# Side-chain edits in a minibinder against a cyanobacterial DUF5615 protein

A methionine projects from a helix of the target, a DUF5615 domain-containing protein from Cyanophyceae, and forms a hydrophobic patch with neighbouring leucine and isoleucine residues. An 87-residue minibinder covers this patch and pairs with a nearby target strand. All complexes described here are computed models, and all binding outcomes are predictions drawn from them, not measurements.

Target sequence: MAETGMLSRSDEEQLIWAFANQRVIYSFNTRDFYRIHTNWLERGNSHAGIILGQQNYSVGEQMRRLLSLISAKSAEEMQNQIEFLSAWNEE

Starting binder: QPDLAEAKLKVKAEGRQSIHIKPEPDPEEEDEEENERRDLEEARTARIIARLFVDGFGGTAETRDDGSVLLDITVTPEAAIALYLAA

A model of the two together, with the target as the first chain:
Amino acid sequence: MAETGMLSRSDEEQLIWAFANQRVIYSFNTRDFYRIHTNWLERGNSHAGIILGQQNYSVGEQMRRLLSLISAKSAEEMQNQIEFLSAWNEE
Amino acid sequence: QPDLAEAKLKVKAEGRQSIHIKPEPDPEEEDEEENERRDLEEARTARIIARLFVDGFGGTAETRDDGSVLLDITVTPEAAIALYLAA
Repeated sequence: MAETGMLSRSDEEQLIWAFANQRVIYSFNTRDFYRIHTNWLERGNSHAGIILGQQNYSVGEQMRRLLSLISAKSAEEMQNQIEFLSAWNEE
Repeated sequence: QPDLAEAKLKVKAEGRQSIHIKPEPDPEEEDEEENERRDLEEARTARIIARLFVDGFGGTAETRDDGSVLLDITVTPEAAIALYLAA
């Protein structure tokens, strides 16, 4: 009913679709997806994984951090996980 | 230096990865021109990243109308190392 609910539903709808299609979501929208992730785990809902990046990372930095993550975790290991690219600095 | 990349990039997983690369959504930023510029740049970045992954791993990248990209690749240790060196 509230506009905030519509925005949350849109992101939630995308996460539902991603789960049905076994897709990890890579997004810069940390606030919304972190909130959805937390709420879903409290309610027992599942998702296929969420990767949170930062817009100010260069293309190369995003690539290196994404490579580190997907080389270390399989698609199954990403299920129900939220990963921050900030934690995948392999330097 | 391939040796350094192999030491830093500890490949423990391989197989199919399906990723939806989403541009930053329209946040609470009030300036529409700034938001449009940011959205276009994020969409361009998503396409570049997806292209680099497909060039390295193979697979497909499909750009959607909203500027997001559906990336389907198969991760292998050799390709991951090569991409790391190129990035």

At the start, the binder's second helix lays I49, L52 and F53 against that methionine, target M63. Binder S18, H20 and K22 form backbone hydrogen bonds with the target strand at V24 and Y26. Each design is compared with the parent sequence, meaning the best one so far.

## 1. Design E33→D

E33→D in the binder, when compared with the parent sequence, produces equivalent predicted binding. Neither acid at this second-helix position keeps contact with the target, which probably makes side-chain length unimportant. Elsewhere, binder E24 gains a hydrogen bond to target N29, and binder H20 loses contact with target I25. E33 stays.

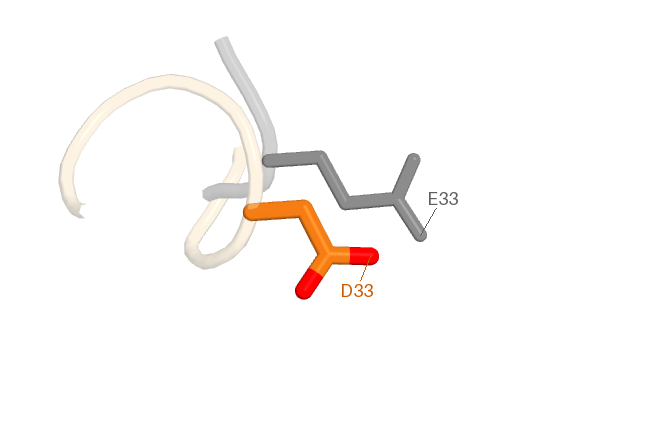
E33→D is shown with the old side chain gray and the new one orange; target residues, blue in close-ups, are too distant to appear here. Only one of the repeated predictions is pictured each time, with dashes for its possible hydrogen bonds; the text follows the consensus of the predictions, so the two can differ.

## 2. Design I49→H

With I49→H, predicted binding goes down sharply. The isoleucine, on the second helix, rests against target Q62 and M63, whereas the histidine variant cannot be placed reliably on the target. A polar ring is probably a poor substitute for a branched hydrocarbon beside the methionine. I49 is retained.

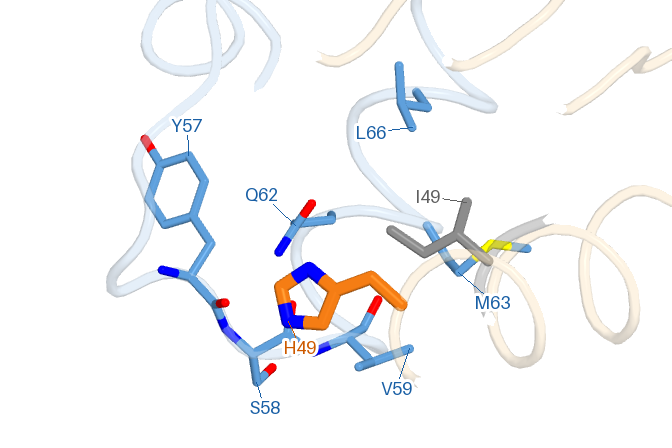
I49→H is overlaid on the parent's pose, near target V59, Q62, M63 and L66.

## 3. Design A87→L

A87→L is predicted to be favorable for binding the target. The alanine, the binder's last residue, hydrogen-bonds through its backbone to target R64. Leucine instead lies against M63 and R64, plausibly extending nonpolar cover over the patch. The design improves even though binder H20 loses contact with target I25, and binder K22 with target F33. L87 is carried forward.

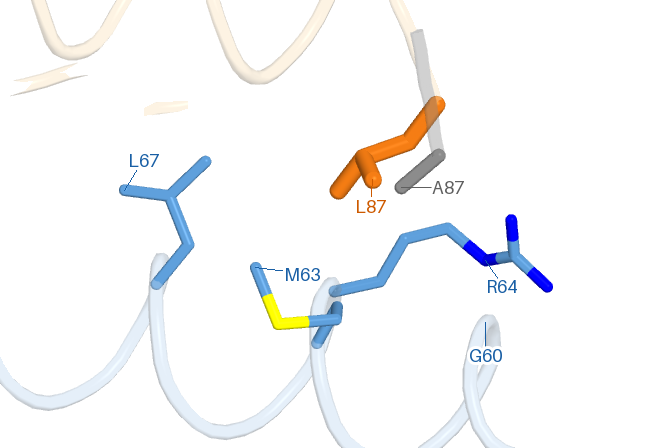
A87→L is shown with target G60, M63, R64 and L67.

## 4. Design S18→M and L87→P

The binder bearing S18→M and L87→P is expected to engage the target far less tightly than the parent sequence does. In the parent, first-strand S18 touches target R23 and pairs with V24, while L87 covers target M63 and R64. The variant has no dependable modelled arrangement. Methionine may crowd the strand pairing, and proline may compromise the terminal packing, but their effects cannot be separated. Neither is kept.

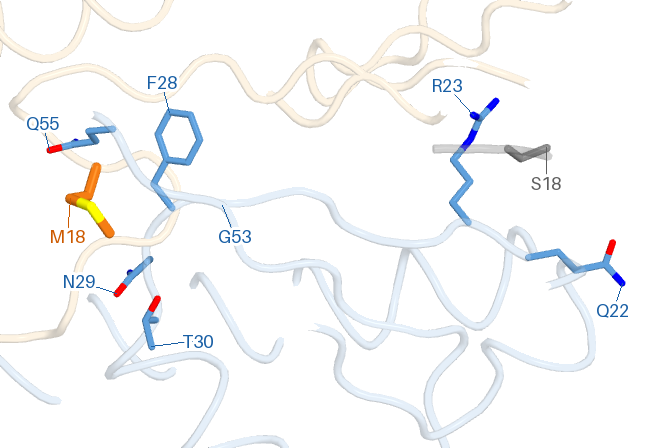
S18→M is overlaid on the parent's pose, with target residues including Q22, R23 and F28.

## 5. Design D39→F

The edit D39→F makes the binder's computed hold on the target tighter. Neither residue at this second-helix position touches the target consistently, and the only contact gained is between binder L9 and target S68. The contacts do not explain the improvement. F39 joins the parent sequence.

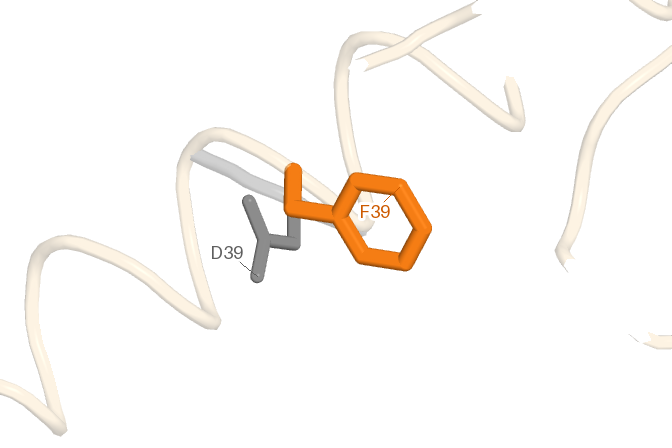
D39→F is shown with no target residue near enough to draw.

## 6. Design K8→R and L52→W

K8→R and L52→W together produce predicted binding equivalent to that of the parent sequence. On the first helix, lysine lies against target E91, while arginine only grazes E90. On the second, tryptophan meets target M63 as leucine does, so its bulk finds no new partner. Binder V11, E42 and L83 lose packing with target S71, Q55 and M63, respectively. Both edits are set aside.

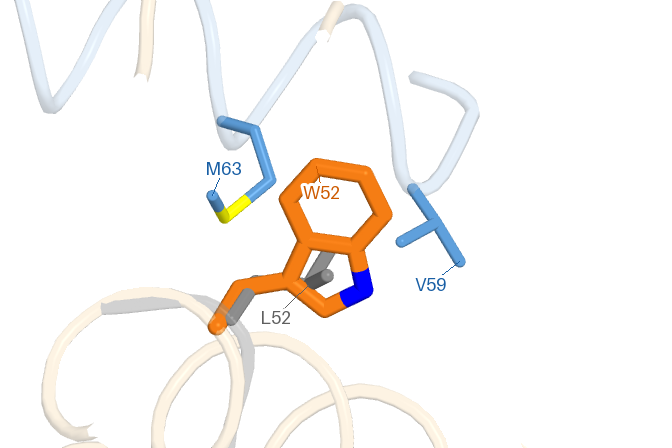
L52→W is shown with target V59 and M63.

## 7. Design K22→L and Y84→F

With K22→L and Y84→F, modelled binding goes up. In the loop after the first strand, the parent's lysine side chain now touches only target Q14. Leucine also reaches I25 and F33, nonpolar partners that should suit it, and preserves the backbone bond to Y26. On the third helix, phenylalanine keeps tyrosine's contact with target L67 but loses that with R64. Both edits remove polar groups near hydrophobic surfaces, though neither can be credited alone. Both are carried forward.

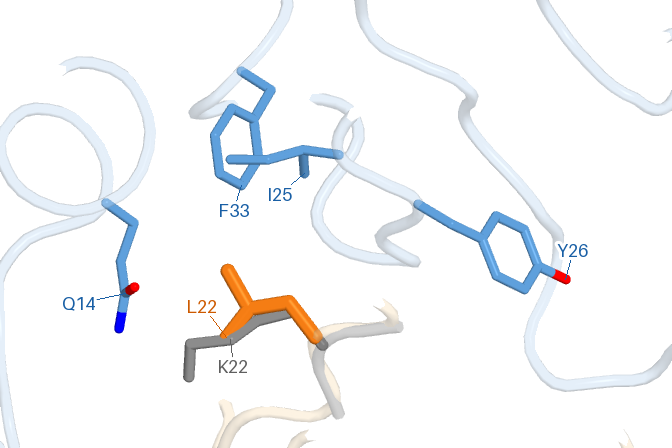
K22→L is shown with target Q14, I25, Y26 and F33.

## 8. Design E28→D

E28→D has no appreciable predicted effect on binding. The loop glutamate lies along target R31 and forms a salt bridge with it. The shorter aspartate keeps only the salt bridge, which suggests that the packing adds little. The parent sequence stands.

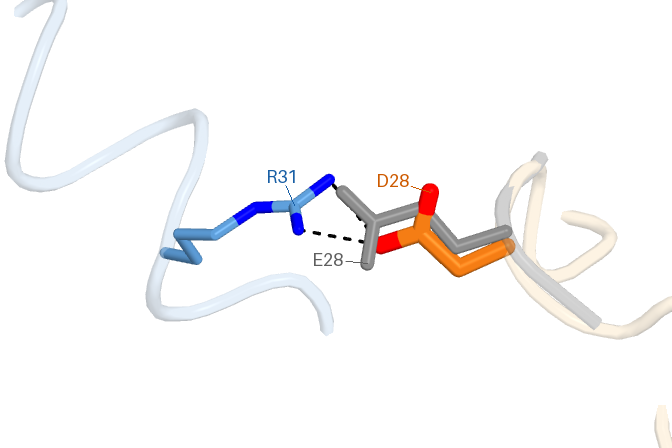
E28→D is shown beside target R31.

## 9. Design I73→Y

The binder bearing I73→Y is predicted to engage the target about as tightly as the parent sequence does. From the third strand, isoleucine just brushes target I70, whereas tyrosine settles against it. Binder Q17 and F57 also gain contacts with I70, but binder V75 loses its own, and binder F53 leaves target L67. The gains and losses may cancel, and I73 remains.

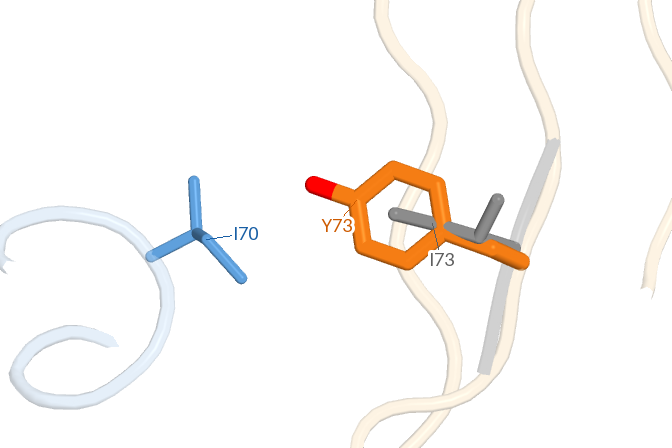
I73→Y is shown beside target I70.

## 10. Design L70→D

The edit L70→D leaves the binder's modelled hold neither tighter nor looser. This third-strand leucine touches target W17 and R23. Aspartate gives up the tryptophan but stays against R23 and adds a salt bridge to it, perhaps an even exchange. The edit is not adopted.

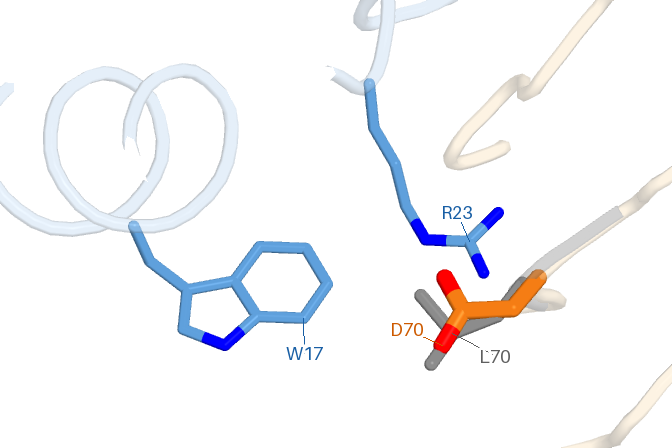
Binder L70→D is shown with target W17 and R23.

## 11. Design L70→I

L70→I in the binder produces computed binding equivalent to the parent's. Isoleucine, similar to leucine in size and hydrophobicity, preserves the packing with target W17 and R23. That arginine gains a hydrogen bond with binder S18, while losing its bond to the backbone of binder L71 and its salt bridge with binder D72. Leucine stays.

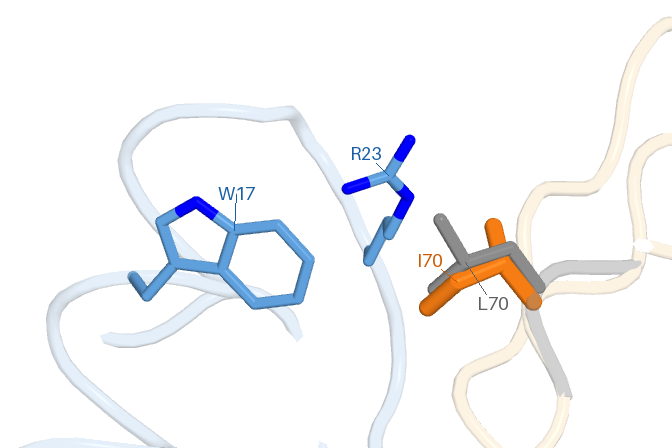
Binder L70→I is shown with target W17 and R23.

## 12. Design R64→E

With binder R64→E, predicted binding stays put. The second-strand arginine only skims target W17, and glutamate makes no lasting contact. The position seems too peripheral for charge reversal to matter, and the edit is dropped.

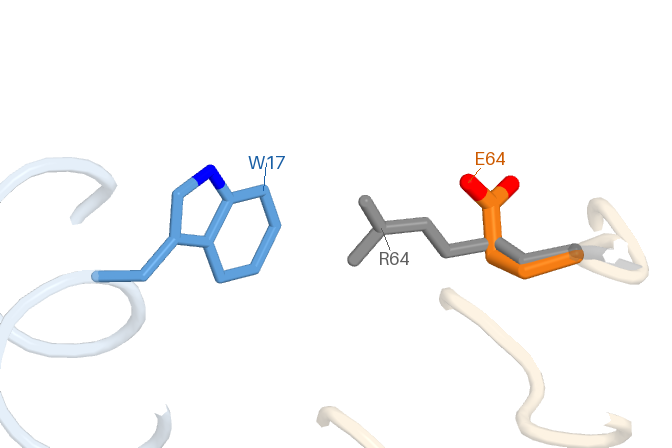
Binder R64→E is shown near target W17.

## 13. Design L70→H

L70→H is essentially neutral for predicted binding. Histidine keeps leucine's contact with target R23 but not with W17, while binder H20 gains a hydrogen bond to target Q14 and packing with I25. Together with the aspartate and isoleucine designs, this suggests that the position tolerates varied chemistry and need not touch the tryptophan. The parent sequence is unchanged.

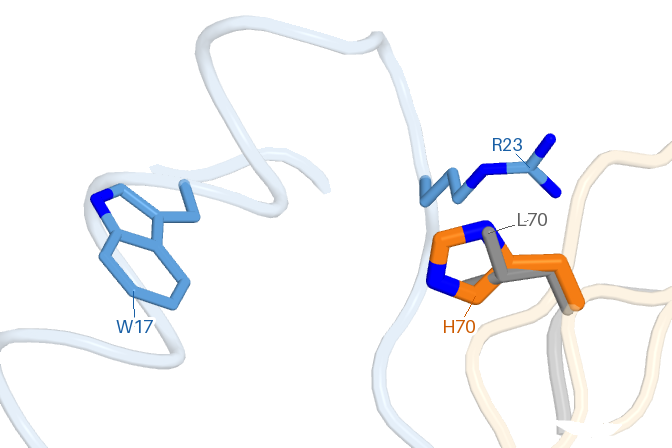
Binder L70→H is shown with target W17 and R23.

## 14. Design L83→V and L87→V

The binder bearing L83→V and L87→V is expected to engage the target about as tightly as the parent sequence does. On the third helix, the shorter V83 keeps target L67 but no longer reaches M63. Terminal V87 keeps M63 and exchanges target R64 for G60. Binder L9 also loses target S68. The valines apparently still cover enough of the patch, but neither is carried forward.

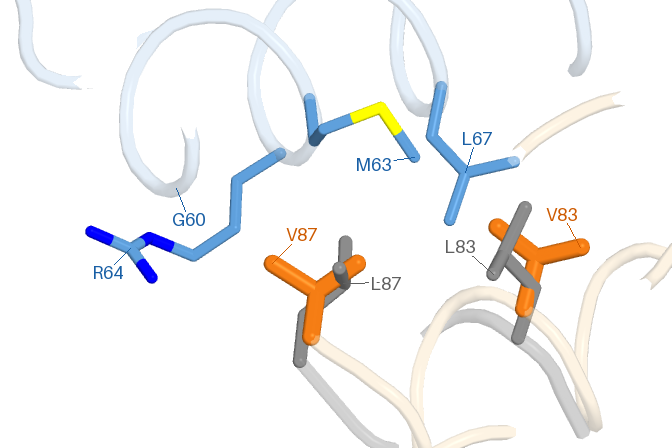
L83→V and L87→V are shown with target G60, M63, R64 and L67.

## 15. Design A80→L

The edit A80→L makes the predicted hold on the target neither tighter nor looser. The third-helix alanine scarcely reaches target L67 and S71, while leucine sits against I70 and S71. Binder F57 also gains target I70, but binder L9 loses L67, S68 and S71. The new leucine may simply displace existing packing. A80 is retained.

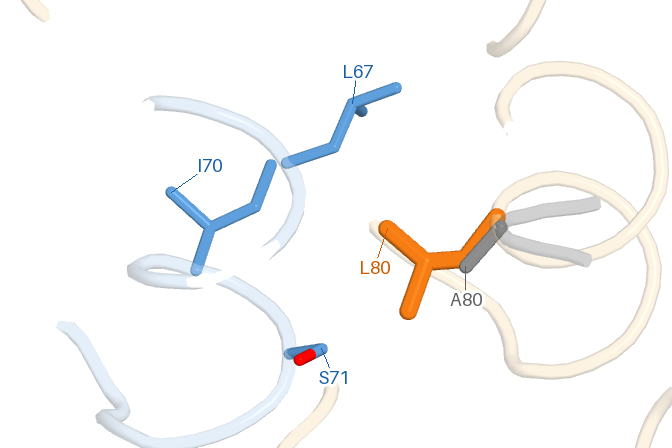
A80→L is shown with target L67, I70 and S71.

## 16. Design H20→M

H20→M, when compared with the parent sequence, produces equivalent modelled binding. The first-strand histidine touches target W17 and R23, whereas methionine touches Q14, W17 and I25. Both maintain the backbone bonds to target V24 and Y26, which may matter more than the choice between these side chains. H20 stays.

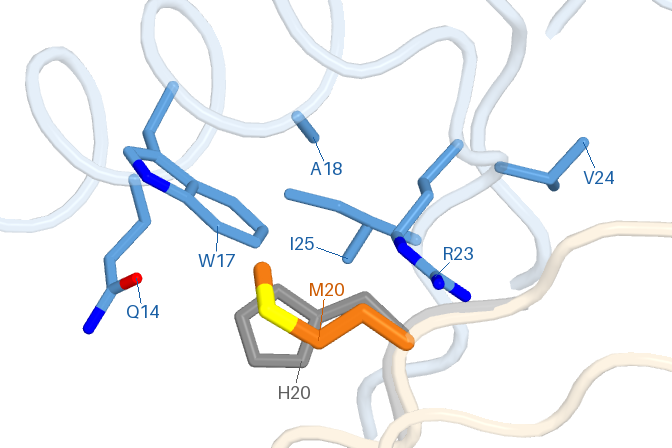
H20→M is shown with target Q14, W17, R23, V24 and I25.

## 17. Design L87→F

With L87→F, predicted binding holds steady. Phenylalanine retains leucine's packing with target M63 and R64, adds G60, and bonds to R64 through its backbone, while binder L9 loses target L67. Leucine probably already supplies the useful nonpolar cover here, and it is kept.

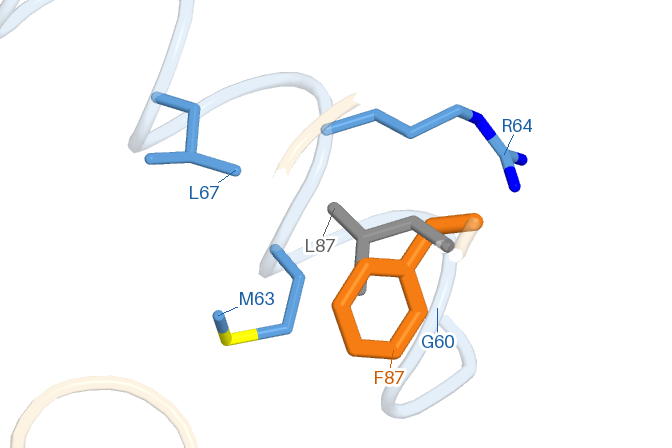
L87→F is shown with target G60, M63, R64 and L67.

## The best design and what the target favors

The best design carries K22→L, D39→F, Y84→F and A87→L, and its predicted binding is far better than that of the starting binder. Its interface is modelled with confidence.

Final binder: QPDLAEAKLKVKAEGRQSIHILPEPDPEEEDEEENERRFLEEARTARIIARLFVDGFGGTAETRDDGSVLLDITVTPEAAIALFLAL

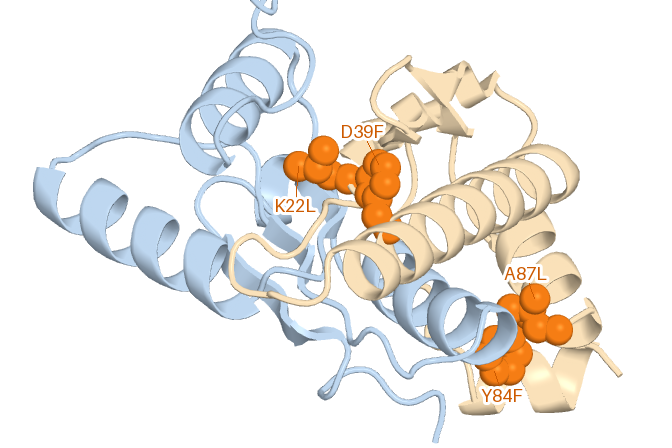
The whole final complex is shown with the target pale blue, the binder pale orange and side chains that differ from the start as orange spheres.

The predictions favor hydrophobic cover over target M63, L66, L67 and I70, supplied by binder I49, L52, F53, F57, L83, F84 and L87. At position 87, leucine outperforms alanine, and phenylalanine does about as well as leucine. They also favor a binder strand whose backbone, at positions 18, 20 and 22, pairs with target V24 and Y26. Leucine at 22, facing target I25 and F33, is favored jointly with phenylalanine at 84. Phenylalanine at 39 helps for reasons the contacts leave open.

Binder E28 and D72 complement target R31 and R23, although the D72 salt bridge appears dispensable, and binder position 70 accepts nonpolar, polar or acidic side chains. Added bulk at 52, 73 or 80 brings no predicted gain in the designs tested. The models argue most strongly against histidine at 49, and against methionine at 18 combined with proline at 87.